# Tuning a minibinder against an IclR helix-turn-helix protein

The starting design is a 94-residue minibinder that lays its first and third helices against an IclR helix-turn-helix domain-containing protein from Nocardioidaceae. Every structure and outcome here is computed, with no measurement behind it.

Target sequence: MSSDTPSKAPPTPFRGREPGAVDNAFAILEQVARSGAGVSAREIAESLGMPRATAYRILKHLVQQEYLVRSPDLSGFALGQRVRNLAGAVAPLDPTGGP

Starting binder: MSRRRTERERRELIFAMDELIDKFAEIIEKNPGEMSAKAIRKEMRKILEKAMKKFKGKQLGKSPLYRIFIKQAEELIEDFAEEADKKDKEDEEQ

Here is the predicted structure of the unmutated complex.
């Protein structure tokens, strides 16, 4: 109902949820998988060319959502249980399965 | 029971780290490209010191994990500051 002032405020376009932010979250997950358990926030951000504020906020959110876990020394990350749950729902292998 | 207490302390410090990340990122996001490394260190250190006061005198503040939390928070501040320094140097050479 905030549309009663449409000329001043554009509709909330999910600026925090724009496709770029989604792409960044998946890139981070894939980078953690590629780098291996214990990869640091700095290493992730540098590998992806991602600004620190962007990367660290997304990393925090992924930990909160259990897609990532922090290492015991709080310095690194690994894939979390929620990734395992998603993998368990993957469709059956295609018959050819080719490389 | 000490294993369970350590795990609870770890989760509390993770939550505190998450709050720090929010505040640090907010400073950068509200001042894009405007803060020098020195200003970043100064402002983020103030935020860290406020967080440290919450633990002063408490059991958690005596935990070995608390020292790790402080070290990681300080490294986070330096990472933001070094990012700003790299950006300034690149701009000067371009």
């Amino acid at each position: 109902m905030s549309s009663d002032t449409p000329s001043k405020a554009p509709p909330t376009p999910f600026r925090g949820r724009e496709p770029g932010a989604v792409d960044n979250a998946f890139a981070i997950l894939e980078q953690v998988a590629r780098s291996g358990a214990g990869v640091s926030a700095r290493e992730i951000a540098e590998s992806l060319g991602m600004p620190r504020a962007t990367a660290y906020r997304i990393l925090k959110h992924l930990v909160q959502q259990e897609y990532l876990v922090r290492s015991p020394d709080l310095s690194g990350f690994a894939l979390g249980q929620r990734v395992r749950n998603l993998a368990g729902a993957v469709a059956p292998l295609d018959p050819t399965g080719g490389p | 029971m000490s294993r369970r207490r350590t795990e609870r302390e770890r989760r509390e410090l993770i939550f505190a780290m998450d709050e720090l990340i929010d505040k640090f990122a907010e400073i950068i996001e509200k001042n894009p490209g405007e803060m020098s490394a020195k200003a970043i260190r100064k402002e983020m250190r103030k935020i860290l010191e406020k967080a440290m006061k919450k633990f002063k005198g408490k059991q958690l503040g005596k935990s070995p994990l608390y020292r790790i939390f402080i070290k990681q928070a300080e490294e986070l501040i330096e990472d933001f500051a070094e990012e700003a320094d790299k950006k300034d140097k690149e701009d000067e050479e371009q």

Along the binder's helix 1, Asp18, Asp22 and Glu29 form salt bridges with a basic patch made of target Arg57, Lys60 and Arg70. On helix 3, binder Asp79 pairs with target Arg42 and Arg52. Binder Ile21, Leu76 and Phe80 gather around target Tyr56, while binder Ile14, Ile68 and Gln72 meet the target's strand and loop from Arg70 to Ser75.

Each trial changes the parent sequence, meaning the best binder so far, and only improvements are carried forward.

## Trial 1: E29Y+E82V

Binder Glu29 and Glu82 form salt bridges with target Arg57 and Arg42, respectively. Our model suggests that E29Y+E82V hinders recognition of the target. Tyr29 lies against target Ala53 and Arg57 and hydrogen-bonds to Thr54, while Val82 finds no lasting partner. The new contacts apparently cannot repay the lost charge pairs.

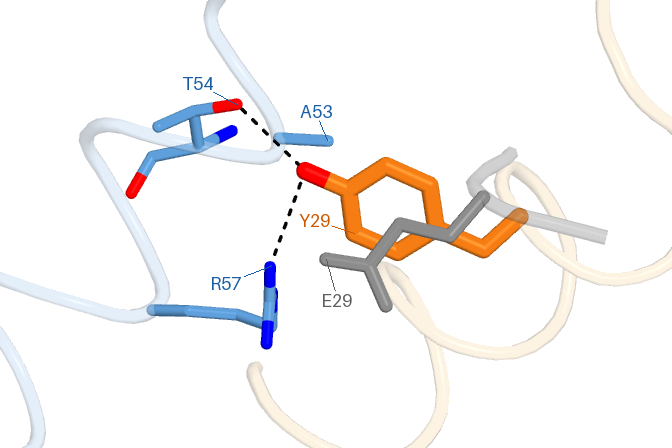
E29Y beside target Ala53, Thr54 and Arg57, with the old side chain gray, the new one orange and target residues blue. The close-ups each come from a single predicted structure, whose polar contacts are dashed; the text counts only contacts that most of the models share.

## Trial 2: M17E+D22E+L76E

Binder Met17 grazes target Arg70, Asp22 pairs with target Arg57 and Lys60, and Leu76 rests on target Tyr56. With M17E+D22E+L76E, the binder is expected to bind far less tightly. No reliable bound arrangement emerges. Burying a charge beside Tyr56 may be costly, but the changes cannot be separated.

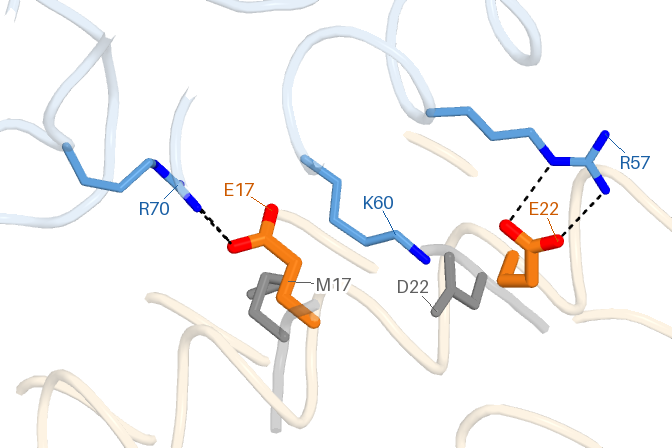
D22E and M17E with target Arg57, Lys60 and Arg70.

## Trial 3: E83D

Binder Glu83 leans on target Arg52 and hydrogen-bonds to its backbone. In a word, the prediction for E83D is worse. Asp83 only brushes Arg52, and the salt bridge from binder Asp79 to target Arg42 also disappears. Aspartate keeps the charge but is one carbon shorter, so reach probably matters here.

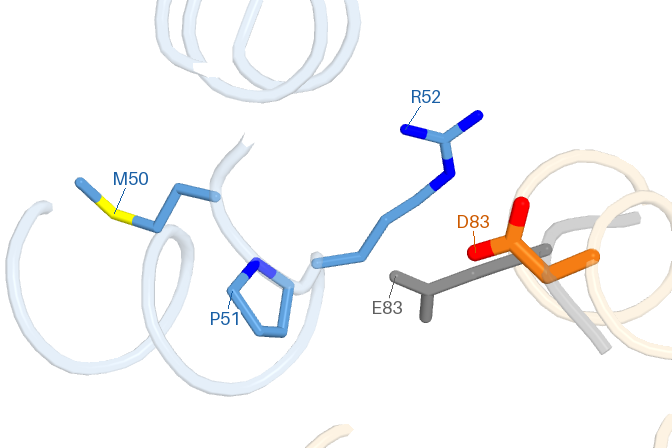
E83D near target Met50, Pro51 and Arg52.

## Trial 4: R10F+E29D+D88E

Binder Arg10 skims target Pro72, Glu29 pairs with target Arg57, and Asp88 has no stable contact. The R10F+E29D+D88E variant is predicted to bind about as well as the parent sequence, which stays. Phe10 covers target Pro72 and Leu74, and Asp29 keeps the salt bridge, but binder Asp22 loses its own to Arg57. Gains and losses may cancel.

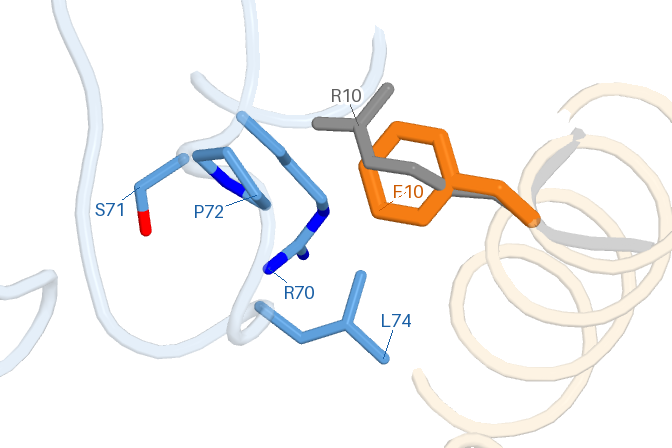
R10F with target Arg70, Ser71, Pro72 and Leu74.

## Trial 5: E29P

Binder Glu29 lies along target Arg57, matching its positive charge with a negative one. With E29P, the binder's modelled hold on the target loosens. Pro29 makes no persistent contact, and binder Ile21 leaves target Tyr56. Proline removes the charge and, lacking a backbone amide hydrogen, may also distort helix 1.

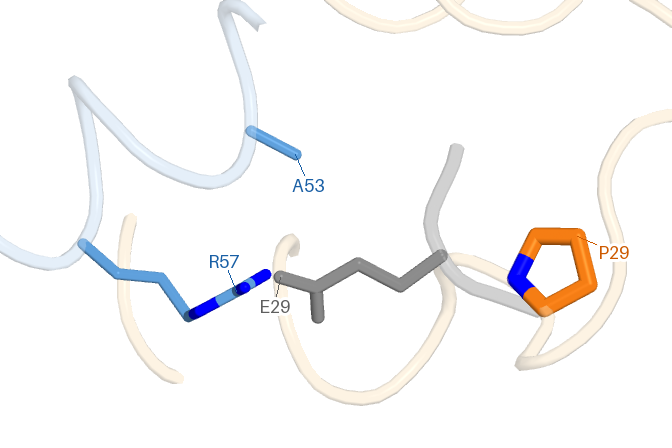
E29P near target Ala53 and Arg57.

## Trial 6: I68N

Binder Ile68, on helix 3, sits against Asp73 in the target loop. Should the binder carry I68N, its predicted affinity rises. Asn68 retains that contact, binder Leu13 and Leu65 gain contacts with the loop, and binder Asp18 trades its salt bridge with target Arg70 for a hydrogen bond to target Gln64. An amide plausibly suits the charged Asp73 better than a hydrocarbon does. I68N joins the parent sequence.

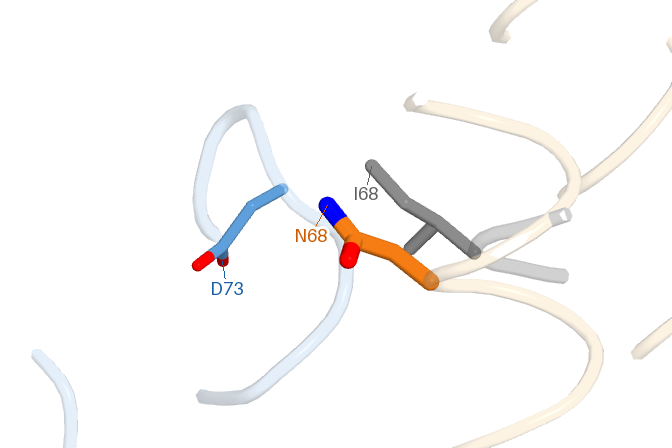
I68N beside target Asp73.

## Trial 7: L13Q+D22M+E75M

Binder Leu13 touches target Leu74, Asp22 pairs with target Arg57 and Lys60, and Glu75 has no steady partner. Our model suggests that L13Q+D22M+E75M severely hinders recognition. Gln13 scarcely reaches Leu74, Met22 touches Lys60 without balancing its charge, and Met75 remains unengaged. The lost salt bridges are a likely contributor, though this trial does not isolate them.

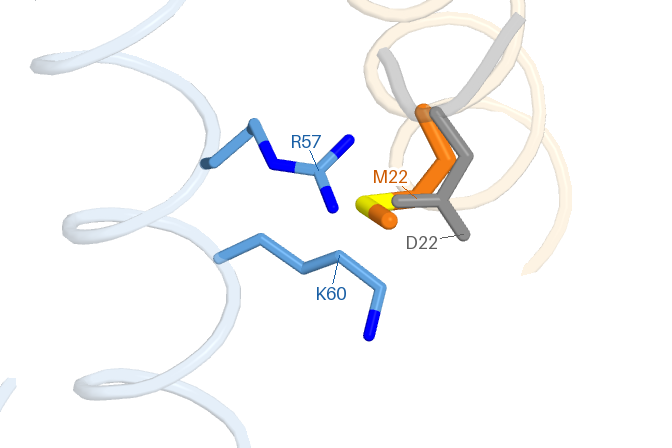
D22M with target Arg57 and Lys60.

## Trial 8: E29D+F80Y

Binder Glu29 pairs with target Arg57, while binder Phe80 nestles among target Arg52, Ala53 and Tyr56. With E29D+F80Y, the binder is expected to bind much less tightly. Asp29 keeps its salt bridge, but Tyr80 loses touch with Arg52. Since E29D was part of a neutral combination in trial 4, suspicion falls on tyrosine's added hydroxyl.

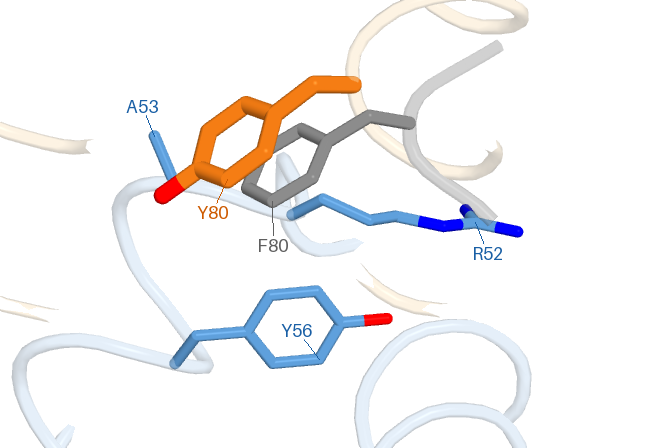
F80Y with target Arg52, Ala53 and Tyr56.

## Trial 9: D22W+A25W+E82W

Binder Asp22 bridges target Arg57 and Lys60, Ala25 fits against target Ala53 and Arg57, and Glu82 pairs with target Arg42. The computed verdict on D22W+A25W+E82W is far worse. The tryptophans touch target Lys60, Arg57 and Arg52, respectively, but the salt bridges vanish and binder Phe80 parts from target Arg52 and Tyr56. The bulky rings may prop the surfaces apart.

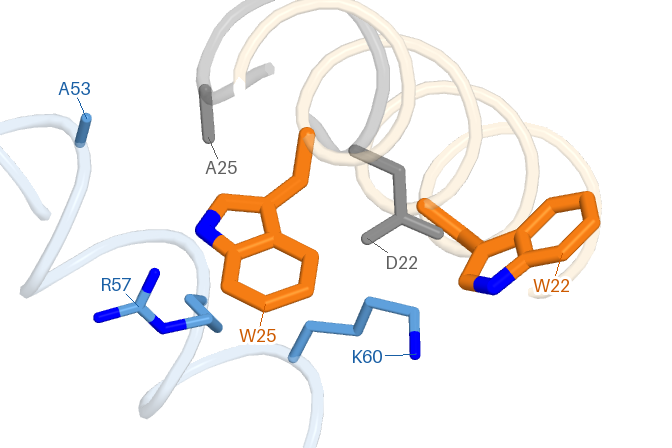
A25W and D22W near target Ala53, Arg57 and Lys60.

## Trial 10: I21L+E29D+E83R

Binder Ile21 contacts target Tyr56, Glu29 pairs with target Arg57, and Glu83 bonds to the backbone of target Arg52. The I21L+E29D+E83R variant is predicted to bind far less avidly than the parent sequence. Its placement is too uncertain to read contacts from. Repulsion between binder Arg83 and target Arg52 is one possible cause.

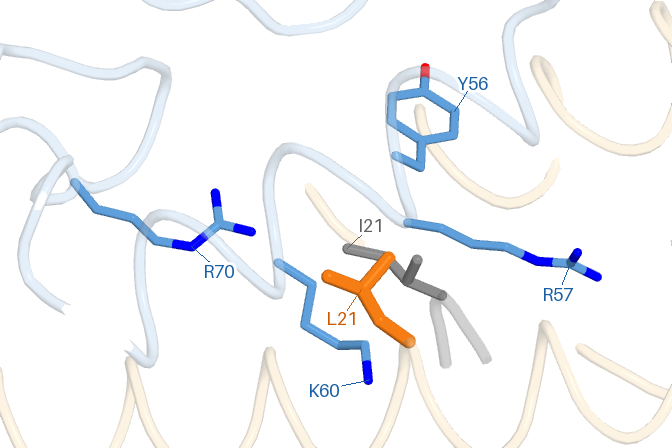
I21L with target Tyr56, Arg57, Lys60 and Arg70.

## Trial 11: D18F+A25S

Binder Asp18 touches target Lys60 and hydrogen-bonds to Gln64, while binder Ala25 meets target Ala53 and Arg57. With D18F+A25S, the modelled hold tightens. Phe18 spreads across Lys60, Val63 and Gln64 on the target helix, Ser25 stays against Arg57, and binder Arg10 gains a hydrogen bond to the backbone of target Pro72. The ring probably covers nonpolar surface that aspartate cannot, although neither change is tested alone. Both are carried forward.

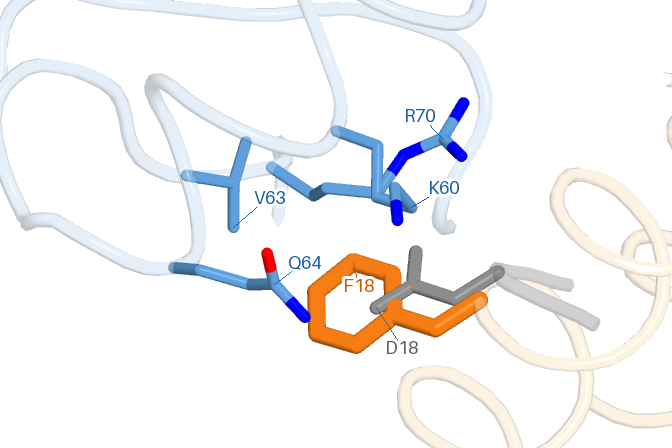
D18F with target Lys60, Val63, Gln64 and Arg70.

## Trial 12: F80Y

Binder Phe80 now rests against target Ala53 and Tyr56. Should the binder carry F80Y alone, its predicted affinity falls sharply. Tyr80 keeps the same neighbours, so its contacts do not explain the drop. The hydroxyl may be shielded from water without finding a hydrogen-bond partner.

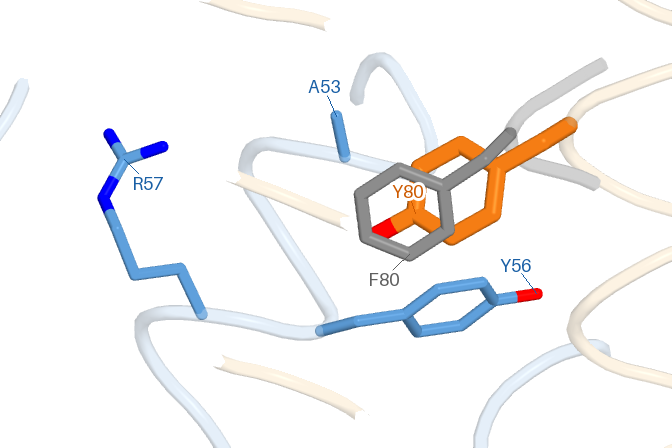
F80Y near target Ala53, Tyr56 and Arg57.

## Trial 13: I21E

Binder Ile21 sits among target Tyr56, Arg57 and Lys60. Our model suggests that I21E hinders recognition. Glu21 still touches Tyr56 and gains a salt bridge to target Arg70, but the binder shifts, separating its Leu13 from target Leu74 and its Phe18 from target Gln64. The new charge pair seems worth less than the nonpolar fit it disturbs.

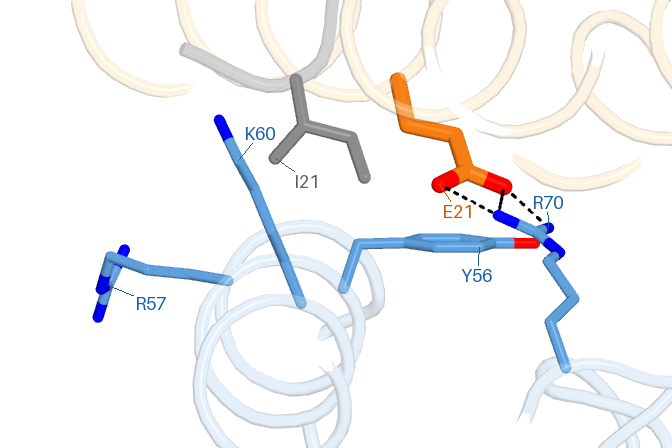
I21E with target Tyr56, Arg57, Lys60 and Arg70.

## Trial 14: R10M+Q72K+E83L

Binder Arg10 and Glu83 hydrogen-bond to the target backbone at Pro72 and Ala53, respectively, and binder Gln72 brushes target Arg70, Leu74 and Ser75. With R10M+Q72K+E83L, the binder is expected to bind far less tightly. The model cannot place it with confidence. Methionine and leucine side chains cannot replace those bonds, and lysine may be unwelcome near Arg70, so any of the changes could contribute.

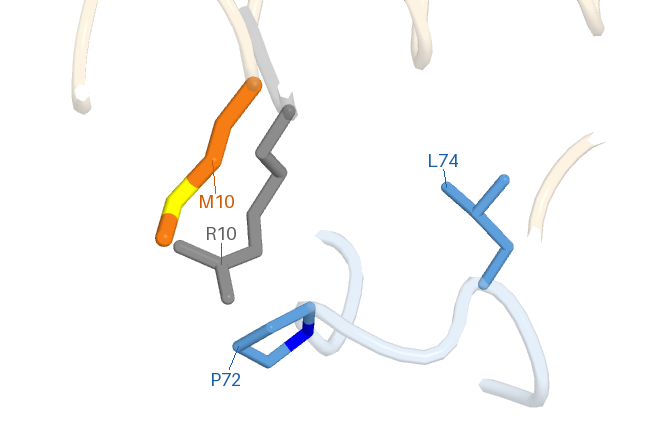
R10M beside target Pro72 and Leu74.

## Trial 15: R10F+E75I+K87R

Binder Arg10 bonds to target Pro72, Glu75 lies against target Arg42, and Lys87 has no lasting contact. Summed up in a word, the prediction for R10F+E75I+K87R is better. Phe10 covers target Arg70, Ser71, Pro72 and Leu74, Ile75 stays on Arg42, and Arg87 sits near the similarly charged target Arg57. Broader nonpolar contact may outweigh that repulsion. R10F also appeared in the neutral trial 4, so its value may depend on context, or the other changes may supply the gain. All three enter the parent sequence.

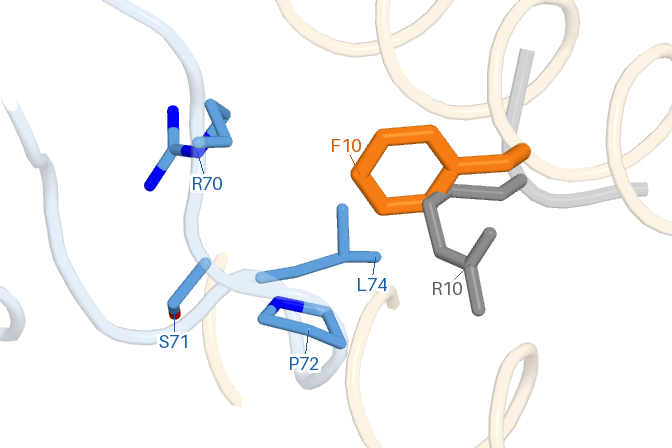
R10F with target Arg70, Ser71, Pro72 and Leu74.

## Trial 16: L13A+L76M

Binder Leu13 touches target Leu74, and binder Leu76 touches target Tyr56. The L13A+L76M variant is predicted to bind about as well as the parent sequence, which is retained. Ala13 hardly reaches Leu74, while Met76 preserves the Tyr56 contact. This suggests that position 13 is peripheral and that position 76 accepts another hydrophobic side chain.

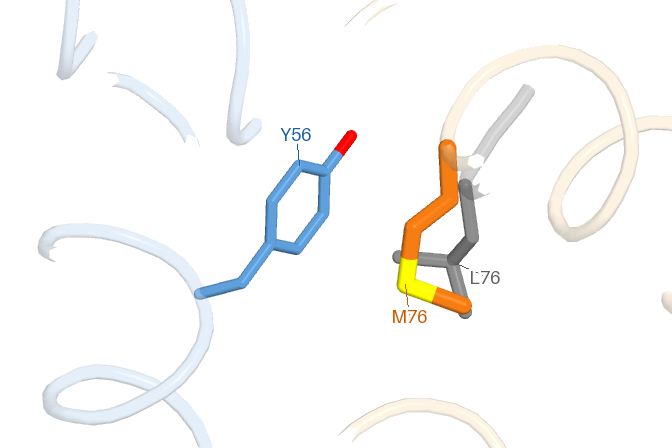
L76M beside target Tyr56.

## Trial 17: F80Y

In this parent sequence, binder Phe80 again contacts target Ala53 and Tyr56. With F80Y, the modelled hold loosens. Tyr80 keeps Ala53 but loses Tyr56, consistent with a snug site that accommodates a hydroxyl poorly.

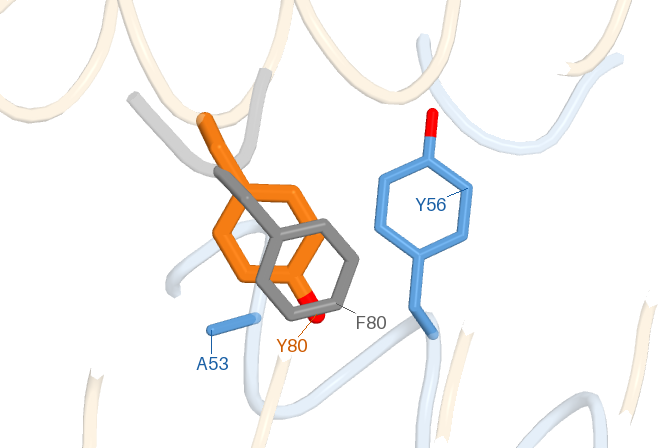
F80Y with target Ala53 and Tyr56.

## What this target wants from a binder

The best design comes from trial 15. It carries R10F+D18F+A25S+I68N+E75I+K87R and is predicted to bind far better than the start, through a confidently modelled interface.

Final binder: MSRRRTEREFRELIFAMFELIDKFSEIIEKNPGEMSAKAIRKEMRKILEKAMKKFKGKQLGKSPLYRNFIKQAEILIEDFAEEADKRDKEDEEQ

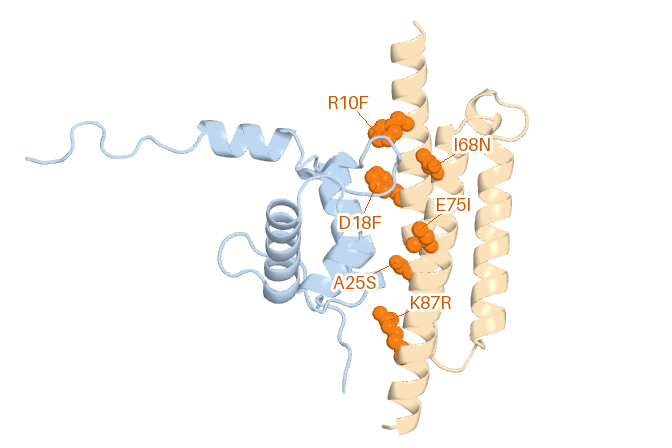
The final complex, with the target pale blue, the binder pale orange and side chains that differ from the start as orange spheres.

The predictions favor a nonpolar centre around target Tyr56, built from binder Ile21, Phe80 and leucine or methionine at position 76. Around it they favor acids facing the target's basic residues: binder Asp22 for Lys60, Glu29 or perhaps aspartate for Arg57, and Asp79 and Glu82 for the Arg42 and Arg52 patch. Binder position 83 appears to need glutamate's length to reach the target backbone.

Toward the target loop, the predictions favor the polar Asn68 on the binder, the only improvement made by a single change. They also favor designs with binder Phe10 over the loop and Phe18 beside target Val63, though each arrives with other changes.

The predictions disfavor tyrosine at binder position 80, glutamate at 21, proline at 29 and aspartate at 83. Combinations that replace Asp22, remove the acid at 83 or crowd the interface with tryptophans all fare far worse in the model.